# Designing a nanobody against MraZ

The target is the transcriptional regulator MraZ from Oscillospiraceae: MLMGQYEHSIDPKNRINFPAKFREQLGESFILTVGLDECVAVYSAEEWDKLEQKINQLPMSRGRSIKRYFFSNAVTVEPDKQGRILLPTHLREYAHLEKDVIVTGASDHAEIWDVTRWQNYIGHLTSESVAEELDSLEF

The starting binder is a 117-residue nanobody: QVQLVESGGGLVQSGDSLRLSCTASGRTFREYIMGWYRQAPGKRRELVADIFSSGNAIYADSVKGRFTISRDNTKDTVYLQMNSLKPEDTAVYYCNALSLEEVADYWGKGTQVTVSS

Predicted structure:
């Protein structure tokens, strides 16, 4: 389970040190692609296969463009000896990653966010909106 | 479970604009990939546009440059701005909410758009 958040900076070669705790859980290589929000999603090979299976269960007429979007943006990366990964240009542009980023756990995958966009996103997750979601779960 | 309610359809002339709205009831709207689909009589339902929570959108080739999908995650609403309408755009337009977590989608009942020449 991927939990917590870590702040990093993108170096001049467009790499970041990826959190060691996450690298241990994601494996020797893992997949970067577009997130559902303006972030980069990071999957282990195992969780990537599960996502593909979920998308493939969708009817062809509705799943085709979504599958193409996720998979055409996907790249496999391997951290270097110093634990750095290359952030491809198309993913940095998608997520607006410039310099400072947050790498956060989202249980079955990790996400890479621009720090400012992350802070704005977290600001919309008020205690009021969380309480409303908990009420819908009938606690 | 989410309920989707479309509005904004109608009869217009070629070259006109319409704006469709779809309001979702239920929490977790931000988790859905929202979309507009359409179905003309005797044809298969086809994608018009999809939009992620990020605001990034995917369009069918037939509507690129004329239609714009947008979403307001604070109002649980997705919109379709349809400009330069053509008779071939005549169809029932359906709102769709797709959850990858549930491996399920939800459909509205549709709104009719008719474009006369």
């Amino acid at each position: 389970m991927l939990m917590g958040q870590y702040e990093h900076s993108i170096d001049p070669k467009n790499r970041i040190n990826f959190p060691a705790k996450f690298r241990e859980q994601l494996g020797e290589s893992f997949i970067l692609t577009v997130g559902l929000d303006e972030c980069v999603a990071v999957y282990s090979a195992e969780e990537w296969d599960k996502l593909e299976q979920k998308i493939n269960q969708l009817p062809m007429s509705r799943g085709r463009s979504i599958k193409r979007y996720f998979f055409s943006n996907a790249v496999t990366v391997e951290p270097d000896k110093q634990g750095r990964i290359l952030l491809p240009t198309h993913l940095r542009e998608y997520a607006h990653l410039e310099k400072d980023v947050i790498v956060t756990g989202a249980s079955d995958h990790a996400e890479i966010w621009d720090v400012t966009r992350w802070q704005n996103y977290i600001g919309h997750l008020t205690s009021e909106s969380v309480a409303e979601e908990l009420d819908s779960l009938e606690f | 479970q989410v309920q989707l309610v479309e509005s904004g359809g109608g009869l217009v002339q070629s070259g006109d604009s319409l704006r469709l709205s779809c309001t979702a009831s239920g929490r977790t709207f931000r988790e859905y990939i929202m979309g507009w689909y359409r179905q003309a009589p005797g044809k298969r339902r086809e994608l018009v546009a999809d939009i992620f929570s990020s605001g990034n959108a995917i369009y069918a080739d037939s509507v690129k440059g004329r239609f714009t999908i947008s979403r307001d995650n604070t109002k649980d609403t997705v919109y379709l701005q349809m400009n330069s309408l053509k008779p071939e755009d005549t169809a029932v337009y359906y709102c769709n909410a797709l959850s990858l977590e549930e491996v399920a989608d939800y459909w509205g009942k549709g709104t009719q758009v008719t474009v006369s020449s």

The site spans a target loop carrying L36, D37 and E38, a helical stretch including K54, R62, S65, I66, Y69 and F70, and nearby residues such as L58, Y94 and Y121. Each chain is numbered sequentially, without an antibody numbering scheme.

All structures and outcomes here are computed predictions, not laboratory measurements. Each design is built on and compared with the baseline, the best design so far, beginning with the starting nanobody.

## F52A

Binder F52, in CDR2, rests against target L36, Y69 and F70. What does F52A do to the predicted strength of the complex?

It weakens it greatly, and no reliable binding arrangement emerges. Alanine's methyl group probably leaves empty the hydrophobic space that the ring fills.

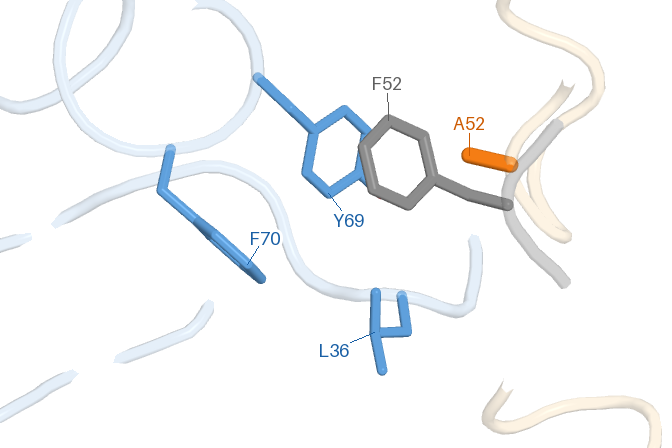
F52A beside target L36, Y69 and F70, with the old side chain gray, the new one orange and target residues blue. Here and below, any dashes link polar atoms that lie close in one sampled model; some don't hold up in repeat predictions, and the text doesn't count them.

## R27N

Binder R27, in CDR1, only grazes target E132, E133 and S136. Does R27N show enhanced predicted affinity over the baseline?

No, it is comparable, and the baseline stays. Asparagine makes no consistent target contact, suggesting that arginine's brush with these acidic residues contributes little.

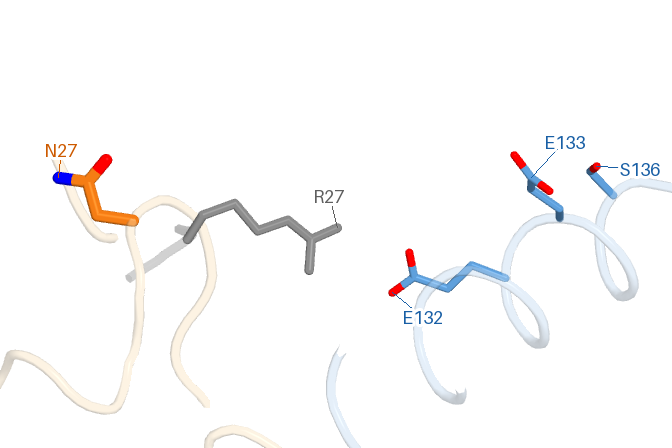
R27N with target E132, E133 and S136.

## F52L/L98P

Binder F52 meets target L36, Y69 and F70, while binder L98, in CDR3, meets target L58 and I66. How does F52L/L98P change modelled binding?

It erodes binding severely, leaving the nanobody's placement uncertain. Leucine lacks the ring's broad face, and proline may distort the base of CDR3, but their effects cannot be separated.

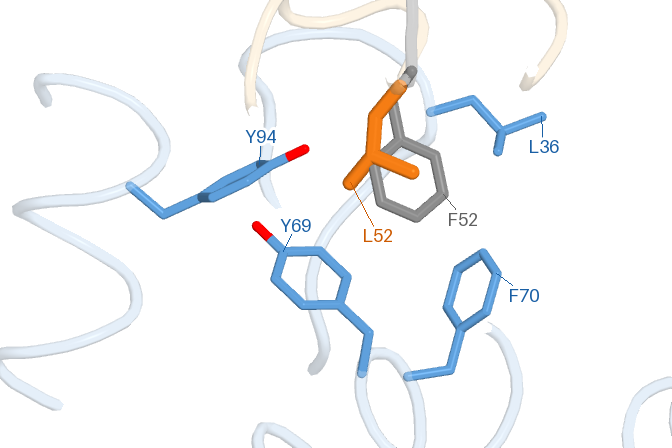
F52L, laid onto the earlier design's pose, with target L36, Y69, F70 and Y94.

## S53A/A104K

Binder S53, in CDR2, forms a backbone-to-backbone hydrogen bond with target L36. Binder A104, in CDR3, has no lasting target contact. Does S53A/A104K reduce the predicted affinity?

No, affinity seems to increase, and this design becomes the baseline. A53 keeps the backbone bond and adds packing against target D37, while K104 makes no regular contact. Binder T74 now reaches target H124, though binder D50, N56 and I58 lose contacts with target S65, Y94 and Y69, respectively. Alanine may fit the target loop better, but neither substitution is tested alone.

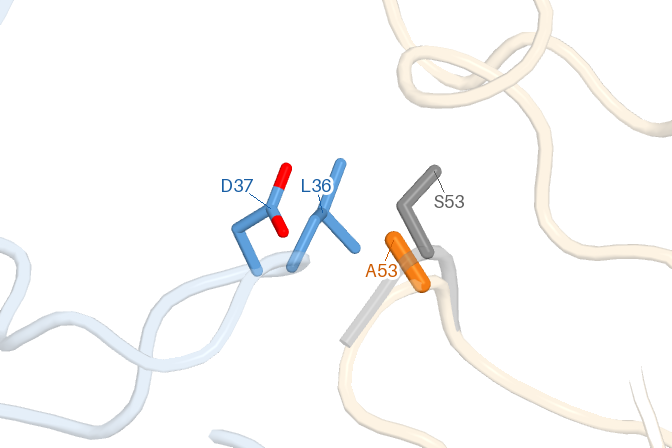
S53A with target L36 and D37.

## L98R

In the current baseline, binder L98 lies against target L58 and R62. Does L98R retain less predicted affinity?

Yes, far less, and the complex has no dependable geometry. A likely reason is that arginine replaces a compact nonpolar contact with a positive charge beside target R62.

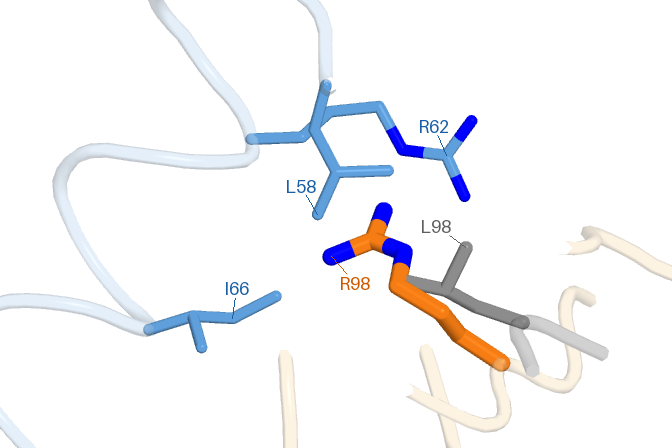
L98R with target L58, R62 and I66.

## L98H

Histidine takes the place of the same binder leucine, next to target L58 and R62. What does L98H do to the modelled strength of the complex?

It weakens it, though less drastically than arginine does. The binding arrangement is again uncertain. A flat, polar ring is probably a poor replacement for leucine's branched hydrocarbon.

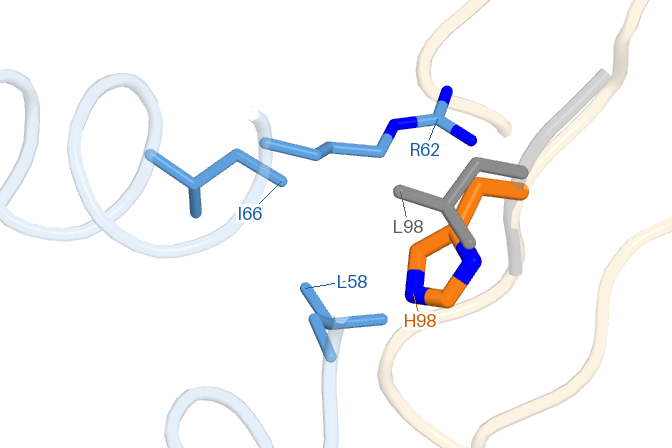
L98H with target L58, R62 and I66.

## D50F

Binder D50, at the start of CDR2, forms a salt bridge with target R62. Does D50F show enhanced predicted affinity?

Yes, greatly enhanced, and it joins the baseline. F50 packs against target R62, S65 and I66, and binder F52 gains contact with I66 too. Covering this stretch of helix with a nonpolar ring appears to be worth more than the salt bridge, perhaps because aspartate is costly to shield from water.

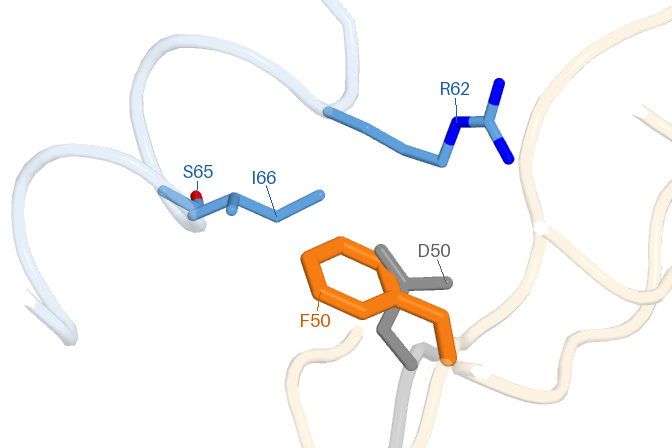
D50F with target R62, S65 and I66.

## F52Y

Binder F52 now sits against target L36, I66 and Y69. How does F52Y change predicted binding?

It leaves binding about as it is, so the baseline is unchanged. Tyrosine meets the same target residues, although binder S54 loses its packing against target Y94. The ring seems to do the work, with the added hydroxyl simply tolerated.

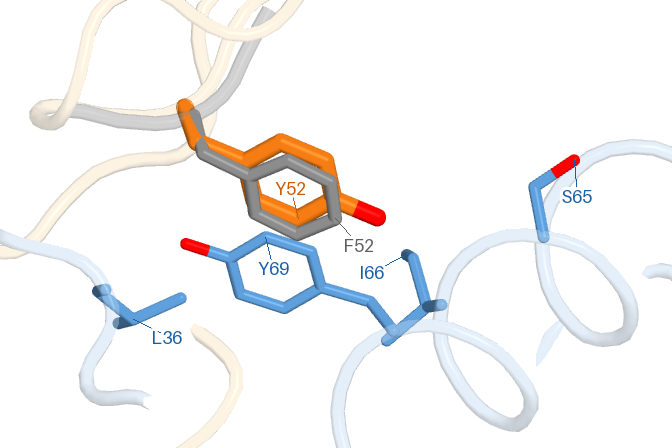
F52Y with target L36, S65, I66 and Y69.

## F52Y/L98A/V103N

Binder F52 contacts target L36, I66 and Y69. In CDR3, binder L98 contacts target L58 and R62, and binder V103 contacts target K54 and Q57. Does F52Y/L98A/V103N reduce the expected affinity?

Yes, affinity seems to fall sharply, and no convincing complex is modelled. Since F52Y alone is neutral, the lost nonpolar packing in CDR3 is the likelier cause, though L98A and V103N cannot be judged individually.

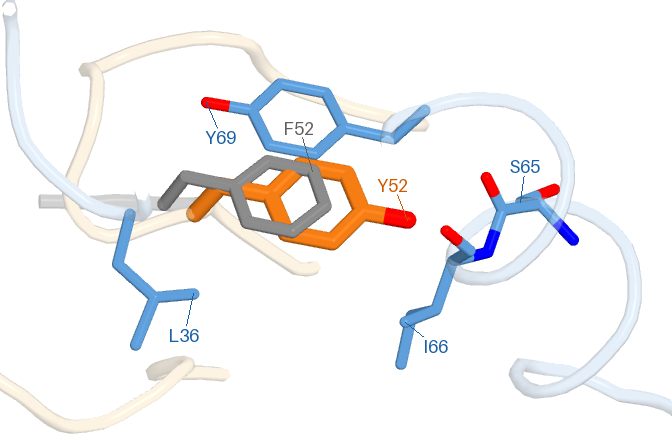
F52Y, laid onto the earlier design's pose, with target L36, S65, I66 and Y69.

## F50D/I58N/L100I

Binder F50 covers target R62, S65 and I66. Binder I58, in CDR2, touches target S65, and binder L100, in CDR3, touches target F70. Does F50D/I58N/L100I retain less predicted affinity?

Yes, it retains less. D50 restores the salt bridge with target R62, N58 only skims S65, and I100 still meets F70. Binder E101 gains a salt bridge with target K54 but also approaches the like-charged target D108. Given the effect of D50F alone, losing that ring is the most plausible cause.

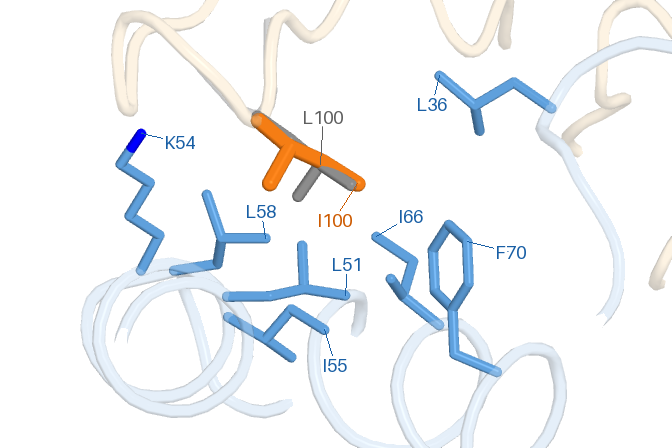
L100I with target L36, L51, K54, I55, L58, I66 and F70.

## F52Y/N56H/I58N

In CDR2, binder F52 meets target L36, I66 and Y69, binder N56 meets target Y69, and binder I58 meets target S65. What does F52Y/N56H/I58N do to the predicted strength of the complex?

It strengthens it, and all three substitutions enter the baseline. Y52 keeps the ring's contacts, H56 packs against both target Y69 and Y94, and N58 makes only glancing contact with S65. Binder S54 loses its packing against Y94. Histidine's reach to both tyrosines may explain the gain, but only F52Y has been tested alone, with no clear effect.

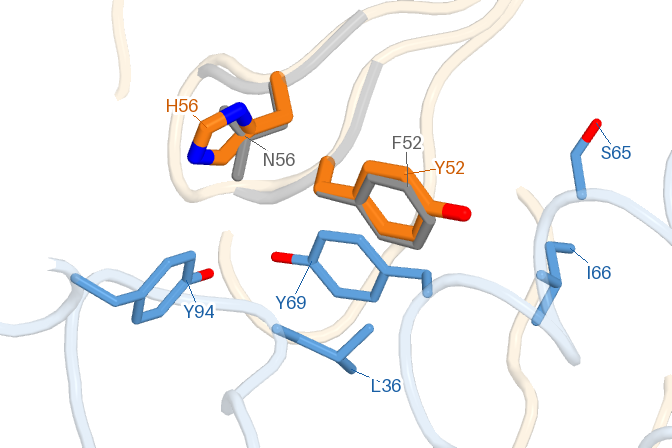
F52Y and N56H with target L36, S65, I66, Y69 and Y94.

## A53F

Binder A53 hydrogen-bonds through its backbone to target L36 and packs against target D37. Does A53F show enhanced predicted affinity?

No, it is greatly diminished. F53 keeps both interactions. Binder R30 loses packing against D37 but gains a hydrogen bond to target Y121, and binder E101 gains a salt bridge with target K54. These contacts do not explain so large a drop, though a bulky ring may crowd the acidic loop.

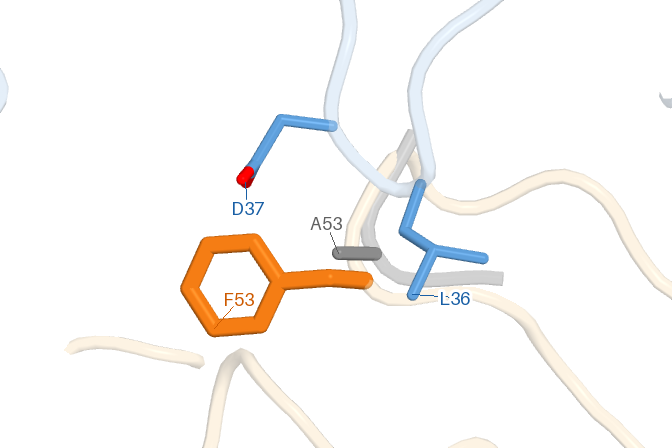
A53F with target L36 and D37.

## H56Y

Binder H56 lies against target Y69 and Y94. How does H56Y change modelled binding?

It leaves binding much the same, and the baseline keeps histidine. Y56 touches Y69 but not Y94. The larger ring may compensate, or the Y94 contact may matter less than it first appears.

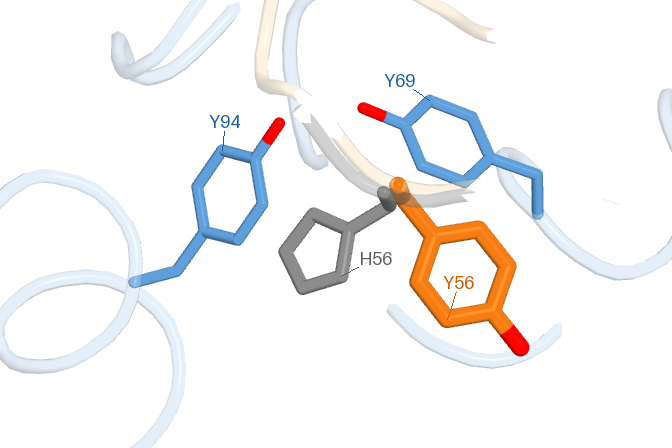
H56Y with target Y69 and Y94.

## E31S/F50Y/A53M

Binder E31, in CDR1, just brushes target L36. Binder F50 covers target R62, S65 and I66, and binder A53 adjoins target L36 and D37. Does E31S/F50Y/A53M reduce the predicted affinity?

Yes, affinity seems to decrease steeply, with no trustworthy placement of the binder. Methionine may be too bulky at 53, echoing A53F, or the hydroxyl of Y50 may fit poorly. No single substitution can be blamed.

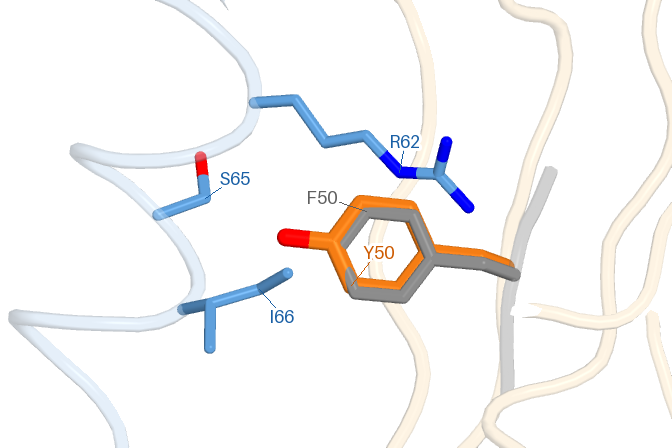
F50Y with target R62, S65 and I66.

## Y52N

Binder Y52 rests against target L36, I66 and Y69. Does Y52N retain less expected affinity?

Yes, much less, and the modelled interface is unreliable. Like alanine, the small, polar asparagine probably cannot span the hydrophobic patch that either phenylalanine or tyrosine covers.

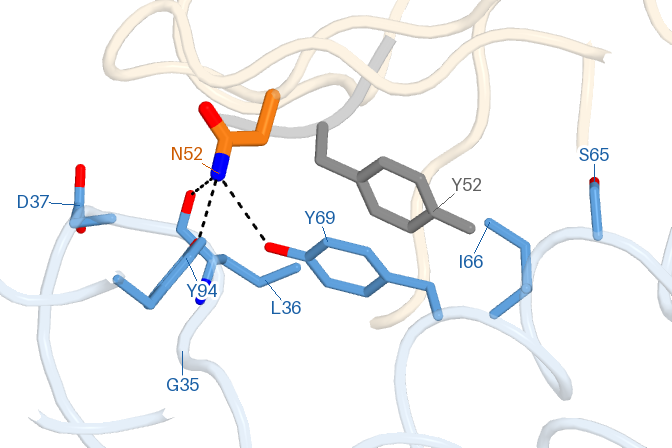
Y52N with target G35, L36, D37, S65, I66, Y69 and Y94.

## A53G/S54K/L98Y

Binder A53 and S54 both form backbone hydrogen bonds with target L36 and pack against target D37. S54 also touches target E38 and hydrogen-bonds to target Y69 and Y94. Binder L98 meets target L58 and R62. What does A53G/S54K/L98Y do to the predicted strength of the complex?

It weakens it greatly, and the binder's position is unresolved. Glycine may loosen the CDR2 turn, lysine may disrupt serine's close hydrogen bonds despite the nearby acidic residues, and tyrosine may be too large at 98. Any of these could contribute.

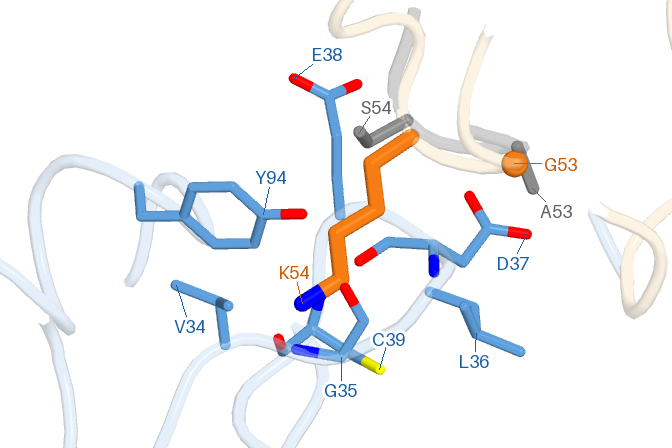
S54K and A53G, laid onto the earlier design's pose, with target V34, G35, L36, D37, E38, C39 and Y94.

## L98Q

Binder L98 still packs against target L58 and R62. Does L98Q show enhanced predicted affinity?

No, it is far lower, with no well-defined complex. Glutamine is uncharged and near leucine in size, so this result, together with arginine and histidine, suggests that polarity itself is unwelcome here.

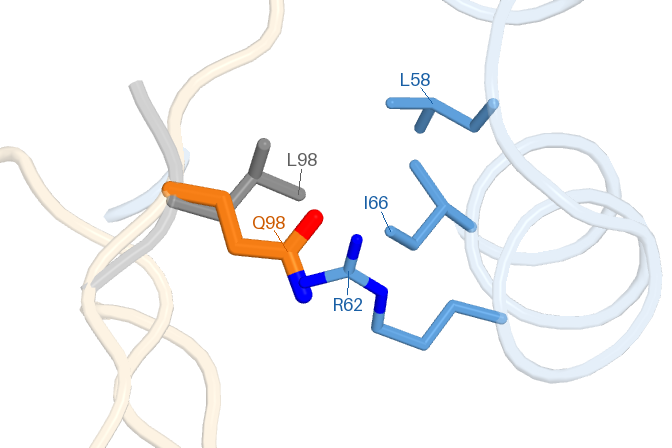
L98Q with target L58, R62 and I66.

## The resulting nanobody

The best design overall carries D50F/F52Y/S53A/N56H/I58N/A104K: QVQLVESGGGLVQSGDSLRLSCTASGRTFREYIMGWYRQAPGKRRELVAFIYASGHANYADSVKGRFTISRDNTKDTVYLQMNSLKPEDTAVYYCNALSLEEVKDYWGKGTQVTVSS

It is predicted to bind far better than the starting nanobody, and its interface is modelled with confidence.

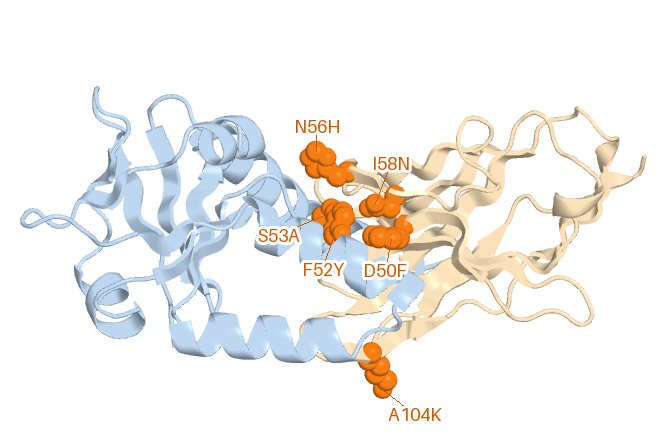
The whole final complex, with the target pale blue, the binder pale orange and side chains that differ from the start as orange spheres.

## What MraZ wants from a binder

The predictions favor a nonpolar core over the target's helical face. Binder position 50 prefers phenylalanine to aspartate against target R62, S65 and I66. Position 52 wants an aromatic ring, phenylalanine or tyrosine, across target L36, I66 and Y69. Position 98 does best with leucine against target L58 and R62. Binder I33, L100 and V103 extend this packing, though their individual contributions are untested.

At the target's L36–E38 loop, the models favor a small residue at binder position 53, with serine retained at 54 and both backbones bonded to L36. Histidine and tyrosine fare similarly at binder position 56, beside target Y69. Polar contacts surround the core: binder R30 pairs with target D37, while binder Y37, N96 and D105 engage target R62.

The predictions argue against small side chains at binder position 52, bulk at 53, and polar or charged residues at 98. They also caution against keeping a salt bridge for its own sake, since the largest predicted gain comes from trading one for hydrophobic packing.